# Side-chain replacements in a minibinder against a bacterial DUF4440 domain-containing protein

Target sequence: METCIFFDHCEKDTQIVKQVKNLYKALKASDKEAIAKILADDPVWNVSPGFPYGGVYNGMAEIFGSFYSKLRNQFNSFGAMPETFIDGGDVVTVLGFYTFKSNKDNSTKFVRFSHTWKINGDGRIKGVWQVADTAQFIG

Starting binder, 74 residues: MPDVENMSAAELDAYLKQLVGANGINADLHDAYSPDDKDALIEYFRQRGNGAERRHFRRLRRQMRRHGTVPPAQ

Structure prediction before any mutation:
């Protein structure tokens, strides 16, 4: 049985936690149709200003055609590894880390993140407020 | 720590999934991890390990590279 090393209790998969897990799966698969069904209309990514291409992205075209497109072009590899999913009622906070390869020496870097997903009353995901440790990117 | 040298590609992947869950990383998403993600996960475990664990994770990465389930060395 897995034990959460940073929290007294690991919460069981609630419906909104499962929905957020499904979104991470769809994002990794680049399954735009699945993503569109999970997200609310006109979703918002609020990406930390110090993160690569940080800022606010409104709607599917900006999120996927701008933010994710630029991110994938910048790094040899870039991935997100969720660790903990915390049900906050109308939000889900996900703790984890990014992995990426440095373009200087191709070394693998690990950057801690927190993603807070806002869940609408209809169960669809309105967007994410993202914080990450940007020190690895400033140099 | 099991002997990874005789594991099939499927056994190695199942072992990595077990390690992911045992170390607090969400295992439900394992089937969605790319070969690059898996390589990064092995490196994550290697960097956090003691001397014996670091040697073990080098062997695991080598075996997964031989089967083509993670990318080759730089």
């Amino acid at each position: 049985m897995e034990t959460c090393i940073f929290f007294d209790h690991c919460e069981k998969d609630t419906q909104i936690v499962k929905q957020v897990k499904n979104l991470y799966k769809a994002l990794k698969a680049s399954d735009k149709e699945a993503i569109a069904k999970i997200l609310a209309d006109d979703p918002v990514w609020n990406v930390s200003p110090g993160f690569p291409y940080g800022g606010v992205y409104n709607g599917m075209a900006e999120i996927f055609g701008s933010f994710y497109s630029k991110l994938r072009n910048q790094f040899n590899s870039f991935g997100a590894m969720p660790e903990t999913f915390i049900d906050g009622g109308d939000v889900v906070t996900v703790l984890g880390f990014y992995t990426f390869k440095s373009n200087k020496d191709n070394s693998t870097k690990f950057v801690r993140f927190s993603h807070t997903w806002k869940i609408n009353g209809d169960g669809r995901i309105k967007g994410v407020w993202q914080v990450a440790d940007t020190a690895q990117f400033i140099g | 720590m099991p002997d990874v040298e005789n594991m099939s590609a499927a056994e190695l992947d199942a072992y990595l999934k077990q390690l992911v869950g045992a170390n607090g990383i969400n295992a439900d998403l394992h089937d969605a991890y790319s070969p690059d993600d898996k390589d990064a996960l092995i490196e994550y475990f290697r960097q956090r390990g003691n001397g014996a664990e670091r040697r073990h994770f080098r062997r695991l990465r080598r075996q997964m590279r031989r089967h083509g389930t993670v990318p080759p060395a730089q």

The target site combined a helical edge (Lys21, Tyr24, Lys25, Lys28, Ala29) with a strand surface that included Met81, Pro82, Phe85, Phe97 and Phe110. The starting binder met it mainly through helices 2 and 3 and the adjoining loops. All structures and binding effects described here were computed by a predictive model, not measured in a laboratory. Each candidate was built from, and compared with, the current lead, initially the starting binder.

## 1. Asn26Phe

Asn26Phe was predicted to be advantageous and became the current lead. This binder loop position kept its backbone hydrogen bond to target Pro82 and its contact with Phe85, while the ring added packing against Lys21, Lys25 and Pro82. Lysine stems are hydrocarbon, so covering them probably helped. Binder Asp28 lost both a salt bridge to target Lys21 and an unfavorable approach to target Asp13.

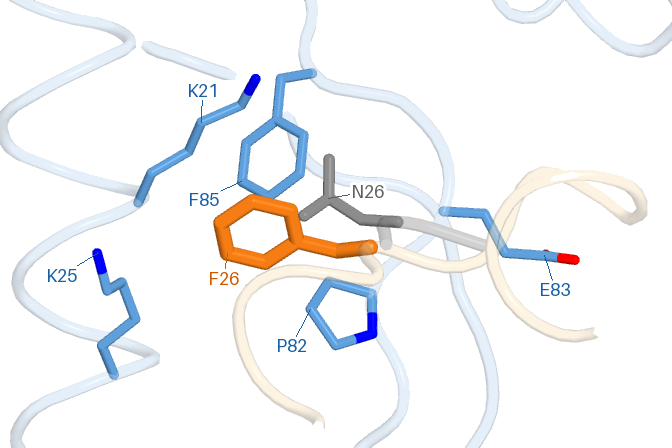
Asn26Phe with target Lys21, Lys25, Pro82, Glu83 and Phe85, showing the old side chain in gray, the new one in orange and target residues in blue. Only one of the repeated predictions is pictured each time, with dashes for its possible hydrogen bonds; the description keeps to bonds found in a majority of the models.

## 2. Gln47Arg + Ala52Glu

Gln47Arg + Ala52Glu was predicted to be tolerated, leaving the current lead in place. On binder helix 3, arginine retained glutamine's packing against target Phe110 and added a hydrogen bond to the Thr108 backbone, without evident net benefit. Position 52, on helix 4, had no consistent target contact in either form.

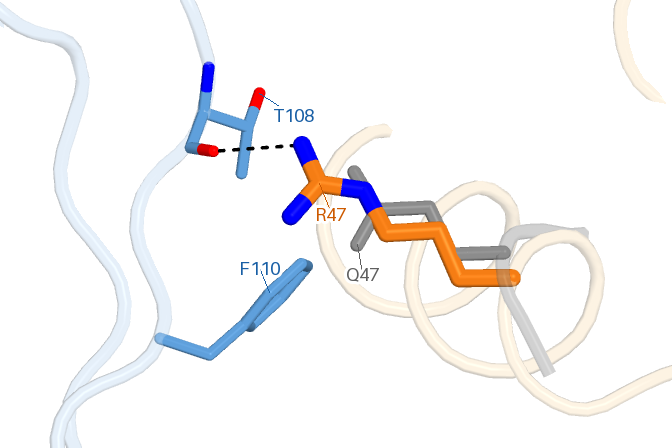
Gln47Arg with target Thr108 and Phe110.

## 3. Phe26Arg + Asp28Ser + Gln47Leu

The prediction for Phe26Arg + Asp28Ser + Gln47Leu was severely damaging, and no reliable binding arrangement emerged. Arginine put a positive charge where the ring had lain against target Lys21 and Lys25, a plausible source of repulsion. However, the binder residues touching target Lys25 (Asp28) and Phe110 (Gln47) also changed, so the cause was not isolated.

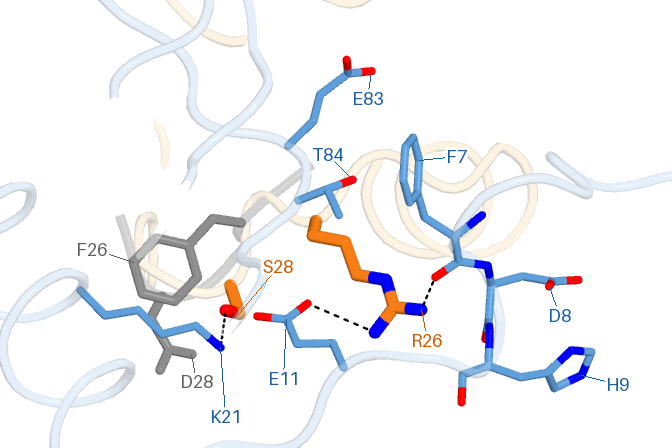
Phe26Arg and Asp28Ser with target Phe7, Asp8, His9, Glu11, Lys21, Glu83 and Thr84.

## 4. Ile25Leu + Asp28Glu + Leu41Ala

Ile25Leu + Asp28Glu + Leu41Ala was predicted to be highly damaging. Binder Leu25 kept contact with target Phe97 and reached Glu83, as did a new hydrogen bond from binder Tyr44, while Glu28 formed a salt bridge to target Lys25. Yet Ala41 only grazed target Met81, which also lost its contact with binder Asp37. Uncovering this hydrophobic side chain may have outweighed the polar gains.

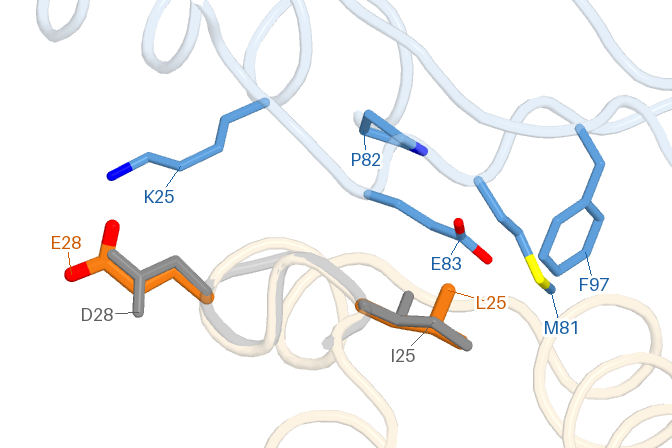
Ile25Leu and Asp28Glu with target Lys25, Met81, Pro82, Glu83 and Phe97.

## 5. Ala32Tyr + Tyr33Met + Gln47Arg

Modelling found Ala32Tyr + Tyr33Met + Gln47Arg advantageous, and all three replacements entered the current lead. On binder helix 2, Tyr32 extended alanine's contacts with target Lys28 and Ala29 to Lys25. Met33 kept the old tyrosine's contact with target Met81 but released Lys28, and Arg47 again bonded to the target's Thr108 backbone.

Elsewhere, binder Asp28 gained a salt bridge to target Lys25, and binder Leu41 reached target Phe97. Better coverage of the helical edge was a possible explanation, although no single replacement could be credited.

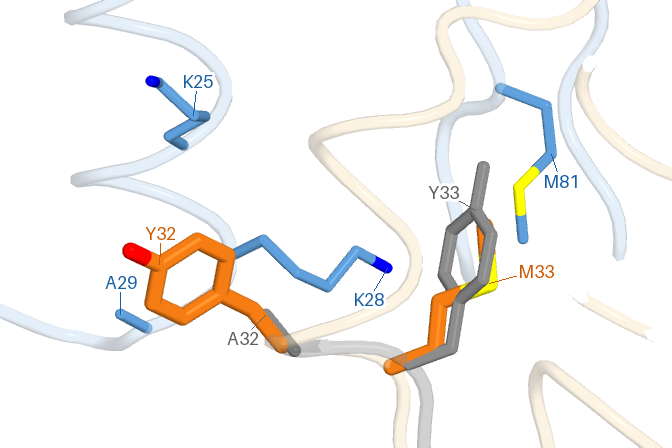
Ala32Tyr and Tyr33Met with target Lys25, Lys28, Ala29 and Met81.

## 6. Phe26Asp

Phe26Asp was predicted to be severely damaging, with no dependable placement of the binder. Although aspartate complemented the charge of target Lys21 and Lys25, it could not reproduce the ring's packing against them, Pro82 and Phe85. Together with the asparagine and arginine variants, this suggested a need for nonpolar surface rather than either charge.

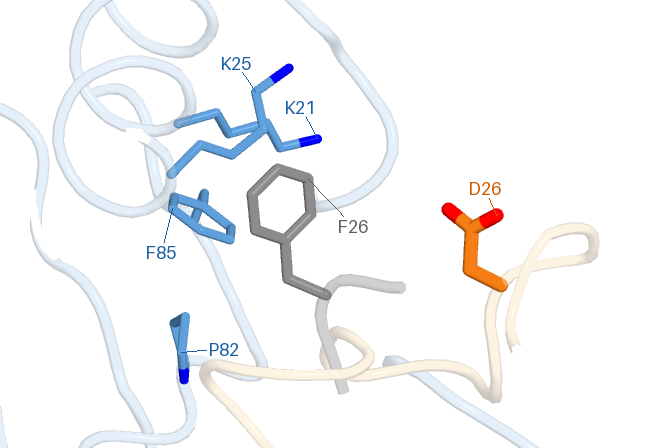
Phe26Asp overlaid on the earlier design's pose, with target Lys21, Lys25, Pro82 and Phe85.

## 7. Tyr32Gln + Arg48Asp

For Tyr32Gln + Arg48Asp, the predicted effect was strongly damaging, and the complex could not be modelled with confidence. Glutamine removed the ring lying across target Lys25, Lys28 and Ala29. Binder Arg48 had only brushed target Met1, making the lost ring the likelier cause, though the charge reversal on helix 3 could have contributed.

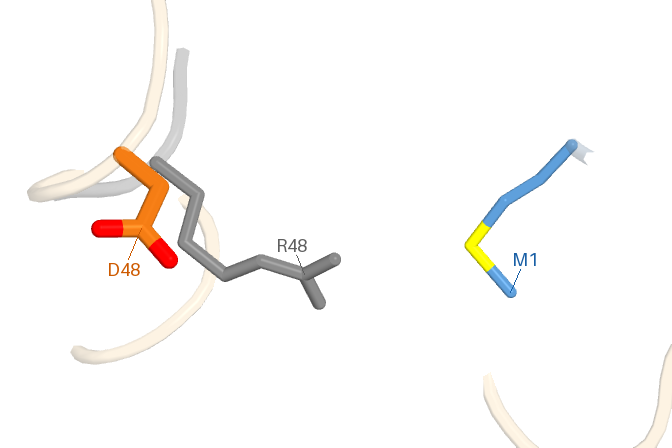
Arg48Asp overlaid on the earlier design's pose, with target Met1.

## 8. Asp37Ser + Ala40Ile

Asp37Ser + Ala40Ile was predicted to be highly damaging and gave no trustworthy pose. Serine lacked the charge for binder Asp37's salt bridge to target Lys28, and had less reach toward Met81. Isoleucine added branched bulk where binder Ala40 had fitted against target Thr99. Either lost charge pairing or crowding could have displaced helix 3.

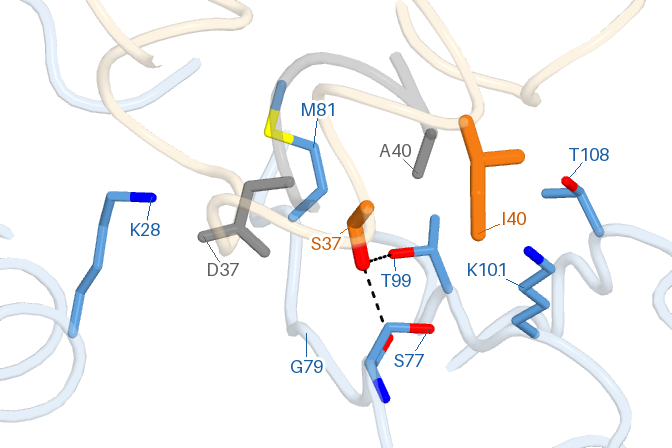
Ala40Ile and Asp37Ser with target Lys28, Ser77, Gly79, Met81, Thr99, Lys101 and Thr108.

## 9. Phe57Leu + Arg59Val

The model indicated that Phe57Leu + Arg59Val was tolerated, and the current lead was retained. Neither helix 4 position engaged the target consistently, before or after. The salt bridge from binder Asp39 to target Lys101 disappeared without evident cost, suggesting a secondary role.

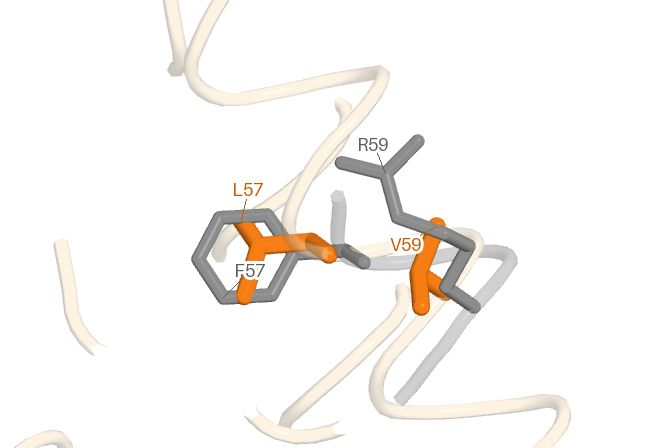
Phe57Leu and Arg59Val, with no target residue close enough to draw.

## 10. Gly24Lys

Gly24Lys was predicted to be damaging. The binder's loop glycine had lightly touched target Pro82 and Glu83, whereas lysine rested against target Cys4. These contacts did not explain the decline. Glycine may have allowed a backbone shape that suited the neighboring Ile25 and Phe26.

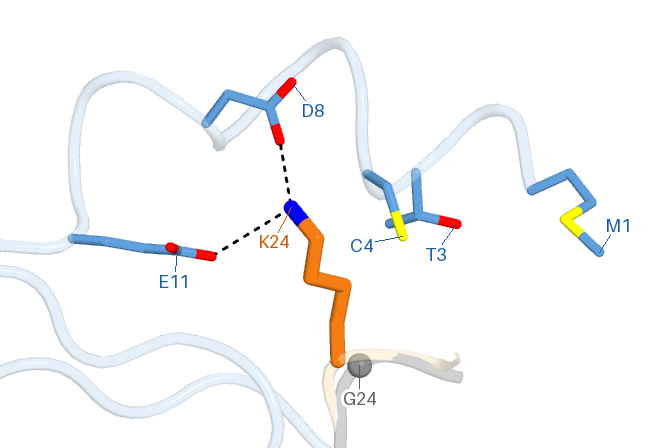
Gly24Lys with target Met1, Thr3, Cys4, Asp8 and Glu11.

## 11. Leu29Glu + Leu41Ala

A severely damaging effect was predicted for Leu29Glu + Leu41Ala, with no credible docking arrangement. Binder Leu29 had nestled among target Tyr24, Lys25, Lys28 and Pro82, where burying a carboxylate would probably be costly. Alanine also removed most of the side chain with which binder Leu41 had covered target Met81 and Phe97. The two effects could not be separated.

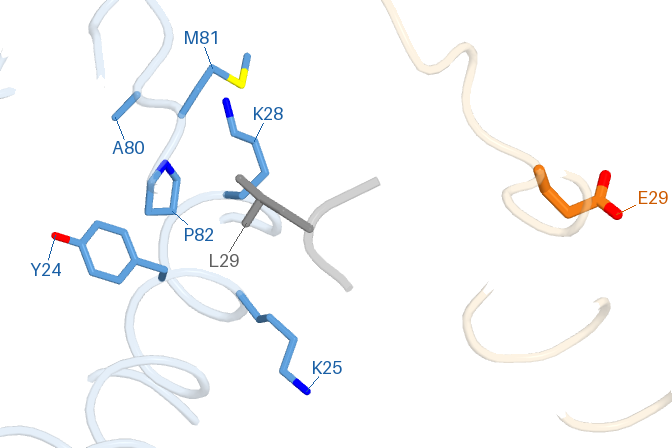
Leu29Glu overlaid on the earlier design's pose, with target Tyr24, Lys25, Lys28, Ala80, Met81 and Pro82.

## 12. Leu29Met

Leu29Met was damaging in the prediction. Methionine preserved the contacts with target Tyr24, Lys28 and Pro82 but lost Lys25. Hydrophobicity alone therefore seemed insufficient, and leucine's branched shape probably filled this recess better.

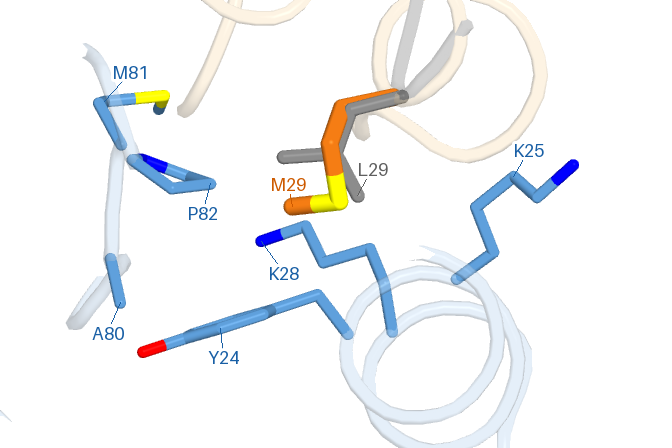
Leu29Met with target Tyr24, Lys25, Lys28, Ala80, Met81 and Pro82.

## 13. Ala14Glu

Ala14Glu was predicted to be tolerated but was not carried forward. This position on binder helix 1 made no lasting target contact with either side chain, consistent with the added charge making little difference.

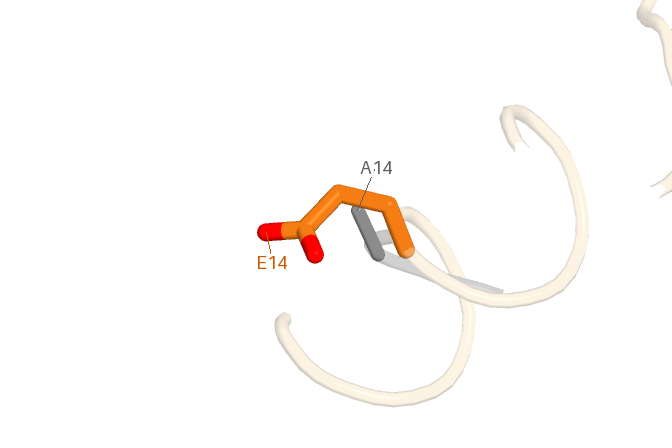
Ala14Glu, with no target residue close enough to draw.

## 14. Tyr32Glu

Tyr32Glu was predicted to be strongly damaging. Tyrosine had spanned target Lys25, Lys28 and Ala29, but glutamate only skimmed Lys28, and the binder shifted. Binder Ile25 moved from target Phe97 to Lys21 and Phe85, while binder Phe26 left Lys21 and Lys25 for Met81. An opposite charge apparently could not substitute for a ring against these lysines.

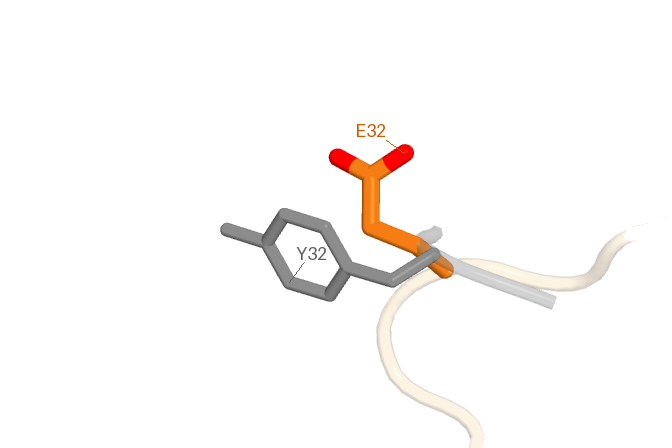
Tyr32Glu with the old binder overlaid on the new pose and no target residue close enough to draw.

## 15. His30Phe + Ala52Glu

His30Phe + Ala52Glu was predicted to be advantageous, and both replacements joined the current lead. Neither position, on binder helices 2 and 4 respectively, contacted the target consistently before or after, and binder Leu41 lost its contact with target Phe97. The contacts thus left the gain unexplained, although an effect on the binder's own fold was possible.

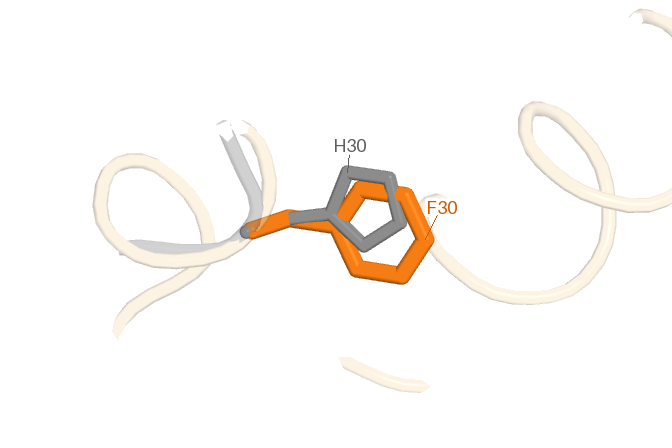
His30Phe, with no target residue close enough to draw.

## 16. Ile25Leu

By itself, Ile25Leu was tolerated in the model and did not displace the current lead. Leucine kept the contact with target Phe97 and added Met81 and Glu83, while binder Asp37 and Leu41 lost Met81. Packing appeared to be redistributed rather than improved. This made Ile25Leu an unlikely sole cause of the decline in candidate 4.

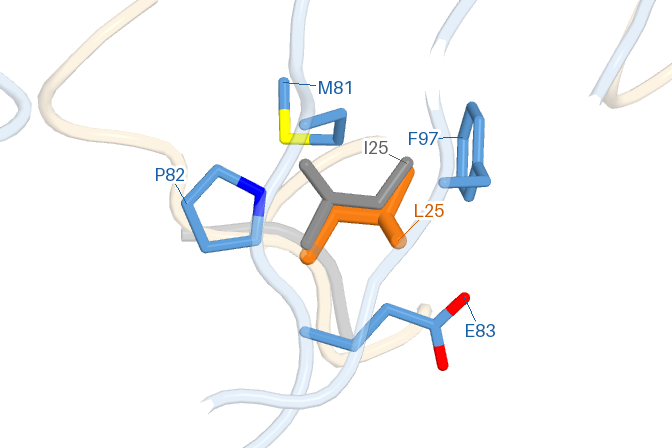
Ile25Leu with target Met81, Pro82, Glu83 and Phe97.

## 17. Tyr32Phe

The prediction for Tyr32Phe was that it was tolerated, and the current lead kept tyrosine. Phenylalanine covered the same target residues, Lys25, Lys28 and Ala29, implying that the ring mattered and the hydroxyl was dispensable.

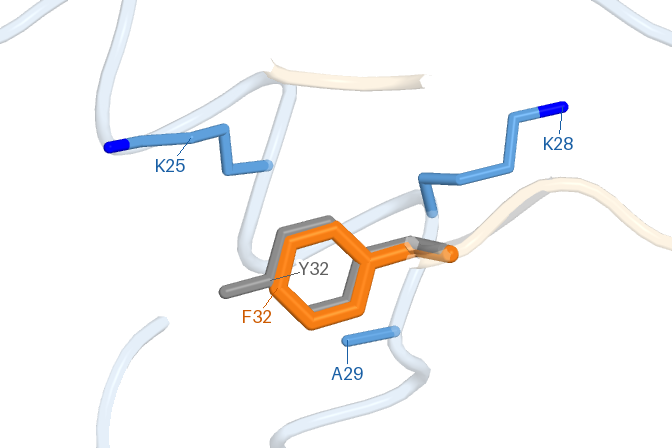
Tyr32Phe with target Lys25, Lys28 and Ala29.

## 18. Ile25Ala + Arg47Lys

Ile25Ala + Arg47Lys was predicted to be severely damaging. Binder Ala25 touched target Phe85 instead of Phe97, and Lys47 stayed against target Phe110 but lost the hydrogen bond to Thr108. The pose shifted: binder Phe26 exchanged target Lys21, Lys25 and its Pro82 backbone bond for Met81 and Glu83, while binder Asp36 gained a hydrogen bond to target Ser77. Reduced bulk at position 25 may have loosened the loop, but neither replacement was tested alone.

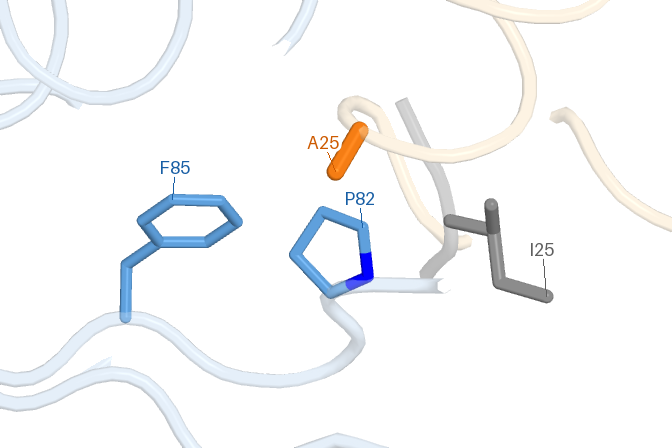
Ile25Ala with the old binder overlaid on the new pose, alongside target Pro82 and Phe85.

## Final design

The best design was candidate 15, carrying Asn26Phe + His30Phe + Ala32Tyr + Tyr33Met + Gln47Arg + Ala52Glu. It was predicted to bind far better than the starting binder, with a confidently modelled interface.

Final sequence: MPDVENMSAAELDAYLKQLVGANGIFADLFDYMSPDDKDALIEYFRRRGNGEERRHFRRLRRQMRRHGTVPPAQ

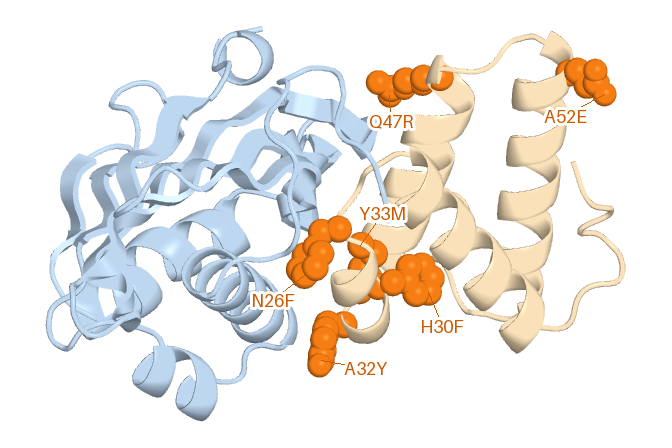
The final complex, with the target in pale blue, the binder in pale orange and side chains that differ from the start as orange spheres.

## What the target favored

The predictions favored nonpolar packing along the target's lysine-rich helical edge. The best-supported binder choices were phenylalanine at 26, beside target Lys21, Lys25, Pro82 and Phe85; leucine at 29, against Tyr24 and Pro82; and tyrosine or phenylalanine at 32, across Lys25, Lys28 and Ala29.

On the strand surface, the predictions favored binder isoleucine or leucine at 25 against target Phe97, with glycine preceding it. Evidence from combined replacements also supported binder Met33 and Leu41 against target Met81, a small residue at 40 against Thr99, aspartate at 37 paired with Lys28, and arginine at 47 by Thr108 and Phe110. Binder Tyr44 covered target Phe97 and Phe110 but was never varied.

The predictions argued against trading the rings at binder positions 26 and 32 for acidic side chains, despite the nearby lysines, and against methionine at 29. Less directly, they disfavored shortening positions 25 and 41 to alanine.